Fitting a nanobody to a bacterial Fido domain protein

A protein surface that mixes oily side chains with charged ones makes conflicting demands on a binder. Covering the hydrocarbon is favorable, but covering a neighboring carboxylate strips away its water, a cost that must be repaid with hydrogen bonds or an opposite charge. The target here, a bacterial Fido domain-containing protein, poses this problem at a largely helical site where isoleucines and valines lie among aspartates and glutamates.

The target sequence is: MRFLSLEEVIIIHDDQIERYGGSHGIRDLFLLESAIARLQTTFGGTDLYPSIFLKAAVLAHSLIKNHAFVDGNKRTGTVSMLVFLEINEYKLNISQKKLVEIILKVESGKWSLERFKKTIDINSSKIVK

The binder is a nanobody, a single antibody domain with three binding loops called CDR1, CDR2 and CDR3. Its starting sequence is: QVQLVESGGGMVQPGGSLRLSCAASGFTVGSSYMSWVRRAPGKGPEWVSTISKGDRYISYADSVKGRFTISRDNAKNTLYLQMNSLKPEDTALYYCARLQLVPRFRLEFHWGQGTQVTVSS

Modelled complex:
């Protein structure tokens, strides 16, 4: 299983600011590092987030909610999740419009992490190369 | 075509200095995310340093902080790694790398062939 580095998430953030506007900058580097490191958390030697789809959901949720960047946290969280799925050979098959709606419900707390993970799981497919 | 050519490696004594260069073609170094990565004998790749577009973020691995400095010269389209206070554990093949996000949410990596740094008494 491959994970995004701090630098890779910063690349994604910078790309999203350049494409769609907003201010560059990291508001809280510790919160950014924590969001990325969380995916590999163990408890008693057991992976706390054992599935790719749960890890993808946690990554997006943490980047959106931690607000580690000055601007573009929703966009960065969403695209980081999509890149994480891609580097692990999955593609999310949800329209951009629907994905935006889902992300807004995650941000507001209307969707639980469990519901978000389930939606990612059922809508992801393995990339065949 | 993207090409990266590392140079400036060699043999030095502990405490010595070297400056590595990475000449780039097919893209602009100044508008790219650039990294140095090293591979010591019998070990996997180790990230060393990154410089982002416009120098907004510069970062170093803990093992090299205070000793190494990443920089670039946009007029020469060249990335540099100044290495001071070299230690035997810095012995490795050093690679210059370009990272970018491309369509369909893919990260692309381009590497040079590497330049050897050997630190020994």
């Amino acid at each position: 299983m491959r994970f995004l580095s701090l630098e890779e998430v910063i690349i994604i953030h910078d790309d999203q600011i350049e494409r769609y506007g907003g201010s560059h900058g990291i508001r809280d580097l510790f919160l950014l590092e924590s969001a990325i490191a969380r995916l590999q958390t163990t408890f008693g030697g057991t992976d706390l987030y054992p599935s790719i789809f749960l890890k993808a959901a946690v990554l997006a949720h943490s980047l959106i909610k931690n607000h580690a960047f000055v601007d573009g946290n929703k966009r960065t969280g969403t695209v980081s999740m999509l890149v994480f799925l891609e580097i692990n050979e999955y593609k999310l098959n949800i329209s951009q419009k629907k994905l935006v709606e889902i992300i807004l419900k995650v941000e507001s707390g209307k969707w639980s992490l469990e519901r978000f993970k389930k939606t990612i799981d059922i809508n992801s497919s393995k990339i065949v190369k | 075509q993207v090409q990266l050519v590392e140079s400036g490696g060699g043999m030095v004594q502990p405490g010595g200095s070297l400056r590595l260069s990475c000449a780039a073609s097919g893209f602009t170094v100044g508008s790219s995310y650039m990294s140095w990565v090293r591979r010591a004998p019998g070990k996997g790749p180790e990230w060393v340093s990154t410089i982002s577009k416009g120098d907004r973020y510069i970062s170093y691995a803990d093992s090299v902080k205070g000793r190494f400095t990443i920089s670039r010269d946009n007029a020469k389209n060249t990335l540099y790694l100044q290495m001071n206070s070299l230690k035997p554990e810095d012995t490795a093949l050093y690679y210059c790398a370009r990272l970018q996000l491309v369509p369909r949410f893919r990260l692309e990596f381009h590497w040079g062939q590497g330049t050897q740094v050997t630190v020994s008494s």

Residues are numbered sequentially along each chain, without any antibody numbering scheme. All the structures and effects on binding described here are predicted by computation, and none has been measured. Each step makes one replacement in the parent sequence, meaning the best design so far, and is judged against it.

The first step changes leucine 107 to isoleucine in the binder's CDR3. The starting design has no reliable placement on the target, so there is no telling what Leu107 touches at this stage. The variant ranks lower, and leucine stays. The isoleucine version cannot be placed with confidence either, which leaves no contacts to explain the difference.

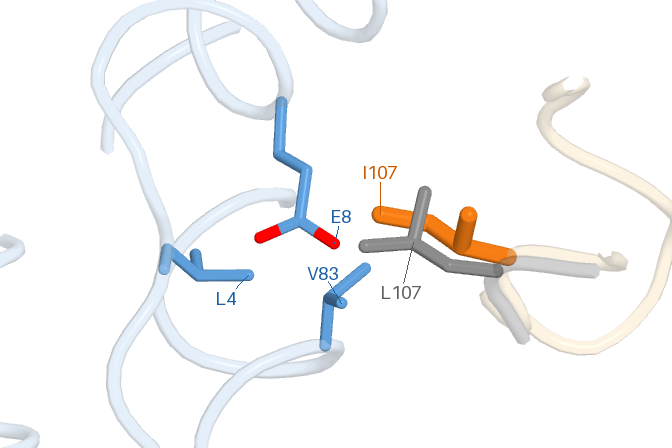
Leucine 107 to isoleucine, with the old side chain in gray, the new one in orange, and the target's Leu4, Glu8 and Val83 in blue. In every panel, a dashed line is a polar contact in that particular model; only those that persist from model to model count as bonds in the text.

Further along CDR3, the next replacement is phenylalanine 109 to tyrosine, which adds a hydroxyl to a ring whose partners are likewise unknown. This design comes out far ahead in the prediction and becomes the parent sequence. Tyr109 makes a hydrogen bond to the target's Glu8. Phenylalanine has no side-chain donor to offer a carboxylate, so the hydroxyl plausibly supplies an anchor that helps settle the nanobody in one orientation.

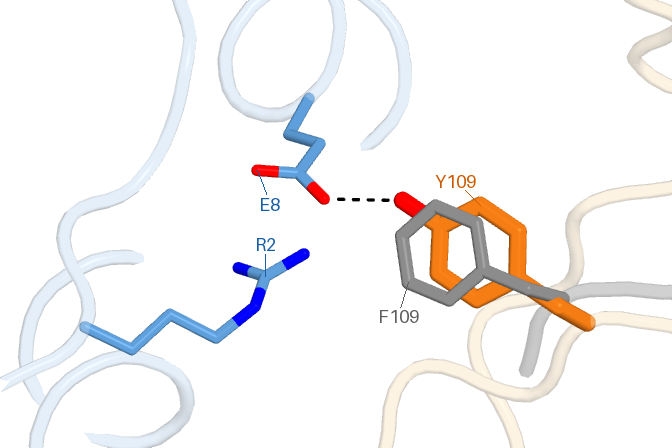
Phenylalanine 109 to tyrosine, shown with the target's Arg2 and Glu8.

In CDR2, the following step takes serine 52 to threonine. The serine only grazes the target's Asp14. The replacement is predicted to strengthen binding greatly, and it is carried forward. Thr52 itself just brushes the target's Ile11, but over in CDR3 the backbone of the binder's Leu101 gains a hydrogen bond to the target's Arg19. The local contact seems too slight to explain so large a gain. Threonine's extra methyl group may instead adjust the loop, or the seating of the whole domain, in a way that pays off elsewhere.

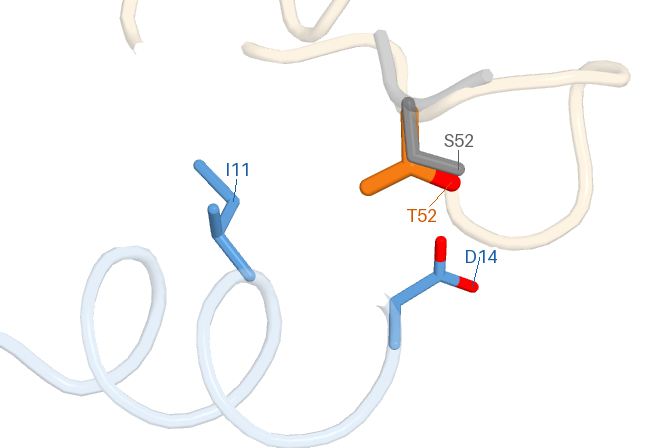
Serine 52 to threonine, beside Ile11 and Asp14 of the target.

Next comes leucine 99 to isoleucine, near the start of CDR3, where the leucine rests against the target's Ile11. The variant is superior by the score and takes over as the parent sequence. Ile99 lies against the same Ile11, so no new partner accounts for the gain. Moving the side chain's branch closer to the backbone may give a snugger fit against the helix or a less flexible loop base.

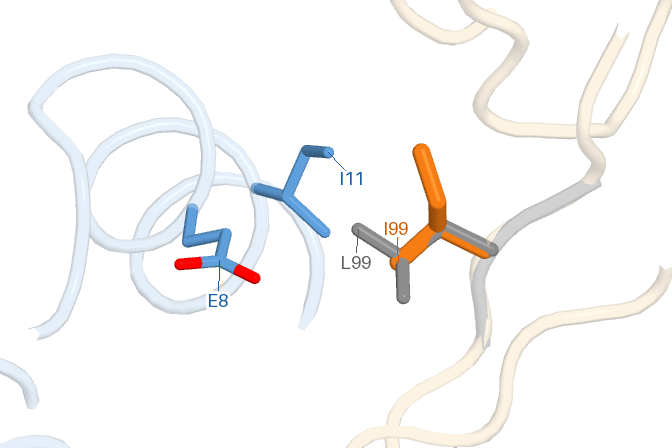
Leucine 99 to isoleucine, with target residues Glu8 and Ile11.

The binder's Phe105, also in CDR3, covers a hydrophobic patch formed by the target's Val79, Leu82 and Val83. Changing phenylalanine 105 to tryptophan leaves predicted binding about the same, and the parent sequence keeps phenylalanine. Tryptophan lies on the same residues. The patch appears to have room for a larger ring system while offering little reward for it.

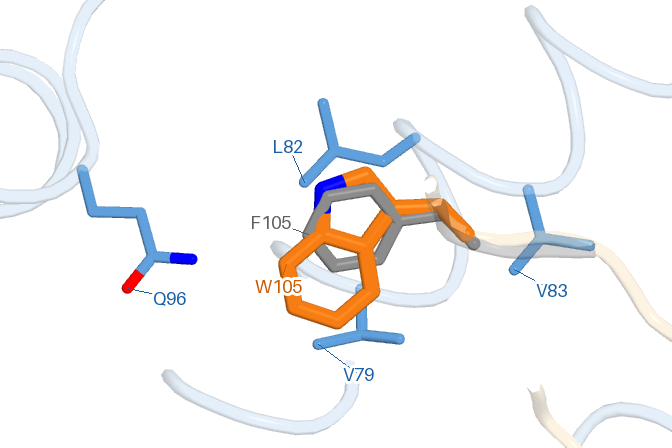
Phenylalanine 105 to tryptophan, with the target's Val79, Leu82, Val83 and Gln96.

Another step at this position takes phenylalanine 105 to leucine, exchanging the ring on that patch for a branched aliphatic group. This variant is predicted to bind worse and is set aside. Leu105 still meets the target's Val79 and Leu82 but misses Val83, and the binder's Tyr33 loses its packing against the target's Asp15. Taken with the tryptophan result, this suggests that the side chain must be broad enough to span the patch as well as hydrophobic.

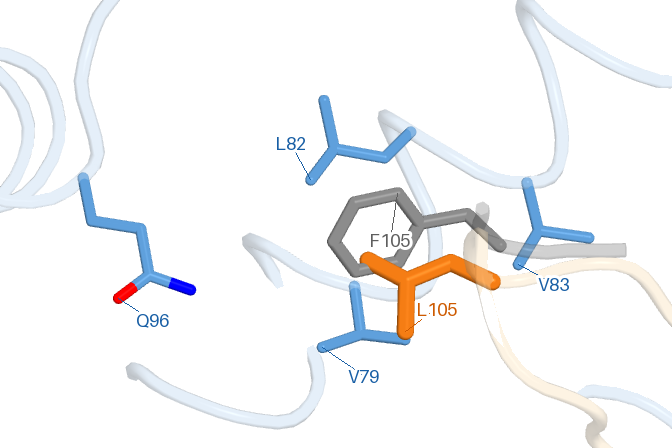
Phenylalanine 105 to leucine, with Val79, Leu82, Val83 and Gln96 of the target.

Back in CDR2, the next replacement is tyrosine 57 to leucine. The tyrosine leans on the target's Ile10, in a helix, and Ile26, in a loop. The design falls far behind in the prediction, so tyrosine remains. Leucine holds on to Ile10 alone, and packing is also lost between the binder's Tyr33 and the target's Asp15, and between the binder's Thr50 and the target's Glu7. A likely reading is that the ring bridges helix and loop, and that a shorter side chain lets the surrounding interface shift.

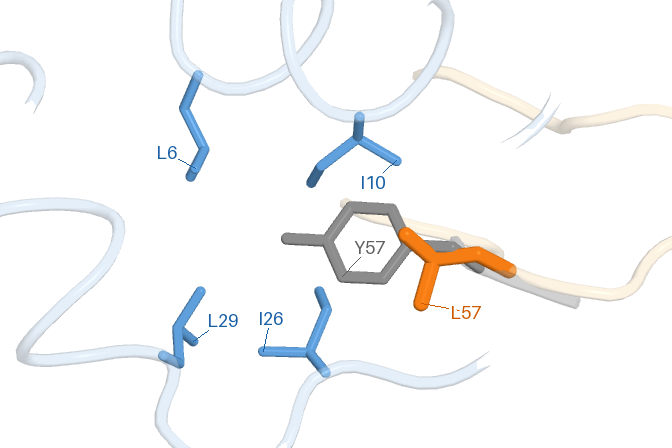
Tyrosine 57 to leucine, among the target's Leu6, Ile10, Ile26 and Leu29.

The same binder loop carries Lys53, which makes only glancing contact with the target's Asp14. The step from lysine 53 to tyrosine is inferior by the score and is not kept. Tyr53 does pack against the target's Glu18, so the contacts alone do not explain the loss. One possibility is that lysine's positive charge helps near these acidic residues even without a direct salt bridge, and that the added packing fails to make up for its removal.

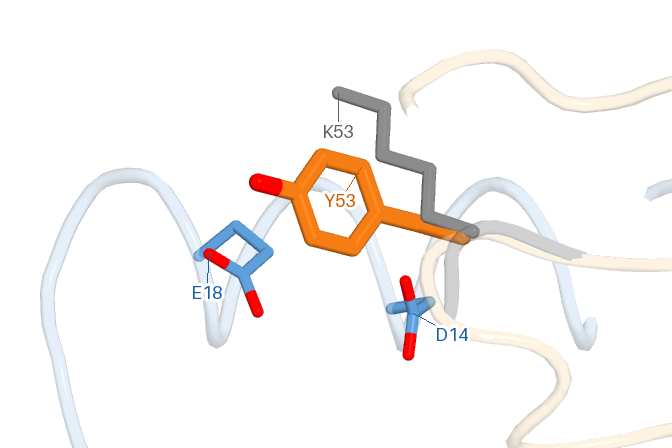
Lysine 53 to tyrosine, near the target's Asp14 and Glu18.

Then comes arginine 56 to serine, again in CDR2. The arginine forms salt bridges with the target's Asp14 and Glu18, and it both hydrogen bonds to and lies against the target's His24. The variant ranks far lower and is dropped. Serine manages a hydrogen bond to Asp14 and still touches His24, but the salt bridges and the hydrogen bond to His24 are gone, as is the contact between the binder's Thr50 and the target's Glu7. Arginine probably suits this spot because its long chain and broad, charged tip can serve both carboxylates at once.

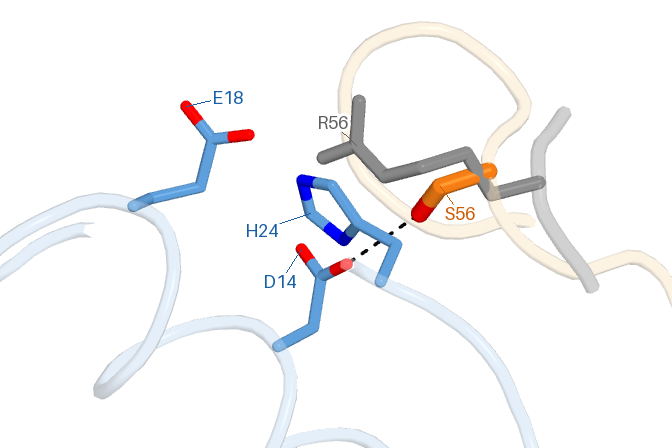
Arginine 56 to serine, with target residues Asp14, Glu18 and His24.

In CDR3, the binder's Arg106 rests against the target's Glu86, and the next step changes arginine 106 to lysine. The two designs come out roughly level, so the parent sequence is unchanged. Lysine makes the same packing contact with Glu86. Both side chains are long and positive, and nothing here seems to depend on the particular shape of arginine's tip.

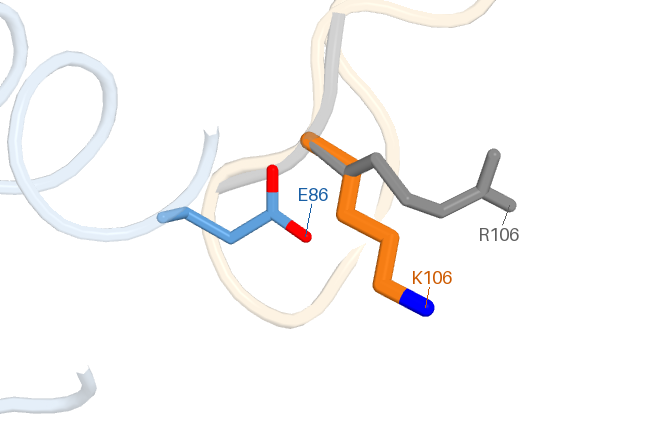
Arginine 106 to lysine, alongside the target's Glu86.

Returning to CDR2, arginine 56 to asparagine puts a neutral amide in place of the group that engages the target's Asp14, Glu18 and His24. The replacement is predicted to weaken binding, and arginine stays. Asn56 hydrogen bonds to each of those residues and keeps the packing on His24. Nearby, the binder's Thr52 gains packing against the target's Asp14, while its Thr50 loses touch with the target's Glu7. Asparagine preserves more of the polar network than serine does, which may be why it costs less. That it still falls short suggests that arginine's charge, or its reach, adds something beyond hydrogen bonding.

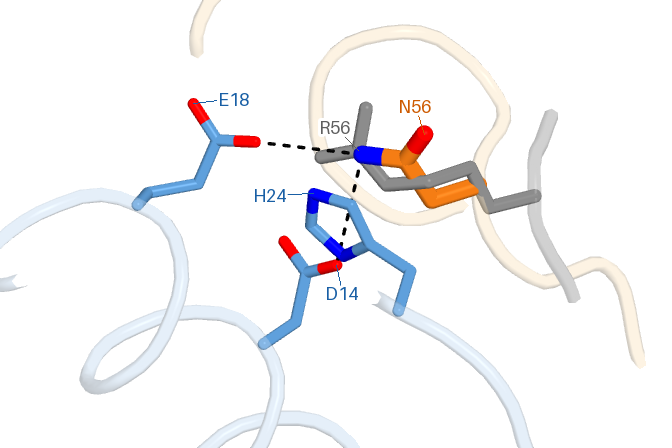
Arginine 56 to asparagine, with the target's Asp14, Glu18 and His24.

The neighboring replacement, tyrosine 57 to phenylalanine, removes the hydroxyl from the ring that sits on the target's Ile10 and Ile26. The variant ranks about the same, and tyrosine is retained. Phe57 reaches both isoleucines, and the binder's Ser59 picks up a hydrogen bond to the target's Glu7 with no clear net benefit. Set beside the leucine variant, this points to the aromatic ring as the useful part of Tyr57.

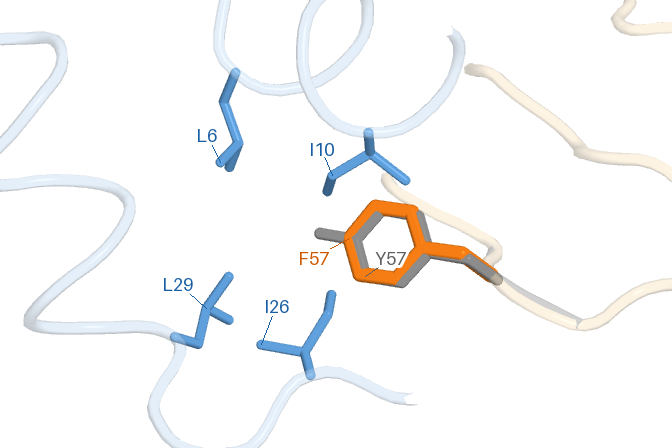
Tyrosine 57 to phenylalanine, with Leu6, Ile10, Ile26 and Leu29 of the target.

In CDR1, serine 31 to glycine removes a side chain that has no lasting contact with the target. Predicted binding is essentially unchanged, and the replacement is not adopted. Glycine makes no consistent contact either, although the hydrogen bond from the binder's Ser59 to the target's Glu7 appears again. Position 31 seems to lie outside the working interface, where a small change matters little.

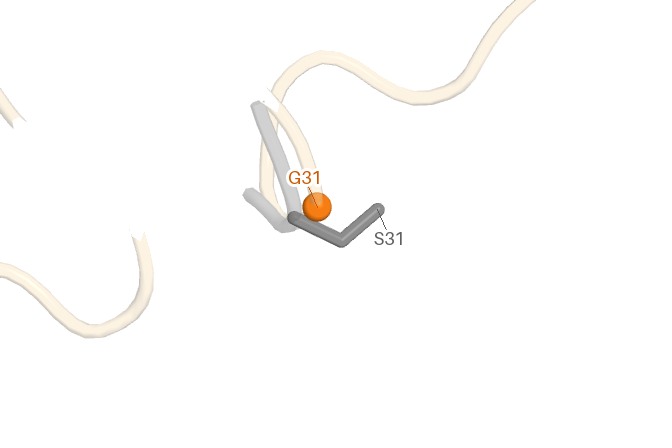
Serine 31 to glycine, with no target residue close enough to be drawn.

Also in CDR1 is the step from tyrosine 33 to lysine. The tyrosine packs against the target's Ile11, Asp14 and Asp15, with hydrogen bonds to Asp14 and to the backbone of Asp15. The lysine design comes out behind in the prediction and is discarded. Lys33 touches the same residues and trades those hydrogen bonds for salt bridges to the target's Asp14 and Glu18. In the binder's framework, Trp47 gains a hydrogen bond to the target's Ser5 and packing against Ser5 and Glu8, while the binder's Thr50 loses its contact with the target's Glu7. The new salt bridges may not repay the cost of taking a charge out of water and giving up a rigid ring, especially as the binder's Arg56 already pairs with the same acids.

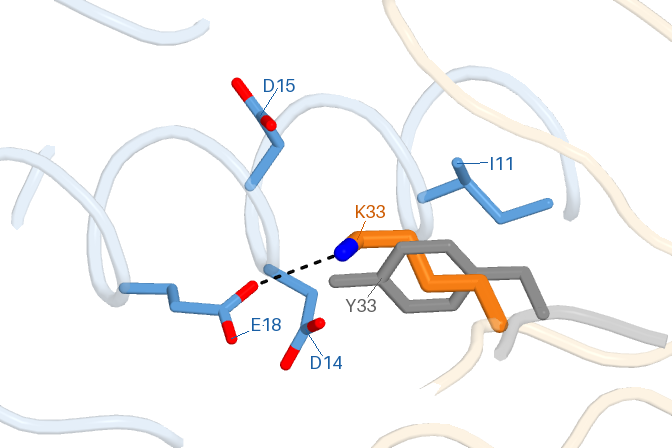
Tyrosine 33 to lysine, with the target's Ile11, Asp14, Asp15 and Glu18.

Tyrosine 109 to proline revisits the CDR3 residue that hydrogen bonds to the target's Glu8. This variant is predicted to bind far worse, and tyrosine keeps its place. Pro109 has no stable contact with the target. Proline may also distort the loop's backbone, but since phenylalanine too ranks far below tyrosine here, the missing hydrogen bond is the simplest explanation that covers both.

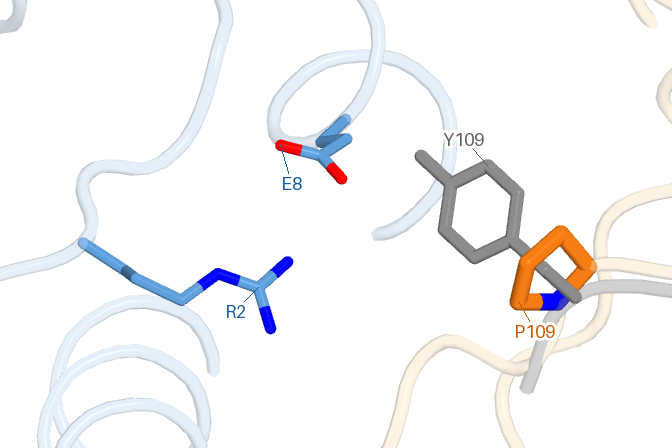
Tyrosine 109 to proline, shown with Arg2 and Glu8 of the target.

The best design overall combines phenylalanine 109 to tyrosine, serine 52 to threonine and leucine 99 to isoleucine. It ranks far higher than the starting design, and its interface is predicted with confidence. Its sequence is: QVQLVESGGGMVQPGGSLRLSCAASGFTVGSSYMSWVRRAPGKGPEWVSTITKGDRYISYADSVKGRFTISRDNAKNTLYLQMNSLKPEDTALYYCARIQLVPRFRLEYHWGQGTQVTVSS

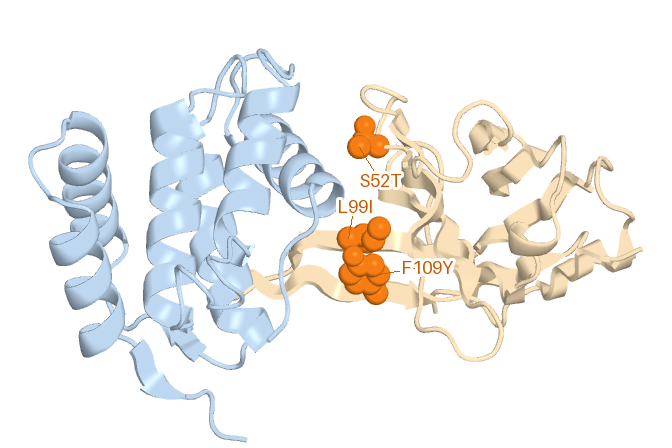
The whole final complex, with the target in pale blue, the binder in pale orange, and the side chains that differ from the start as orange spheres.

Against this target, the predictions favor aromatic rings over the hydrophobic patches. Binder position 57 does well with tyrosine or phenylalanine spanning the target's Ile10 and Ile26, and position 105 with phenylalanine or tryptophan across Val79, Leu82 and Val83. Near the target's Ile11, side chains that branch close to the backbone are preferred, with isoleucine at binder position 99 and threonine at 52. The binder's Leu107 lies against the target's Glu8, Ile12 and Val83 in the final model, although it is compared with isoleucine only in the starting design.

For the target's acidic residues, the predictions favor well-placed partners on the binder: Tyr109 donating a hydrogen bond to Glu8, Arg56 bridging Asp14 and Glu18, and Tyr33 packing and hydrogen bonding at Asp14 and Asp15. Lysine is preferred to tyrosine at binder position 53, and either arginine or lysine serves at 106. The changes to avoid are shrinking the rings at 57 and 105 to leucine, putting a short neutral residue at 56, giving up the tyrosine at 109, and trading the ring at 33 for a lysine, however inviting the nearby acids make it look.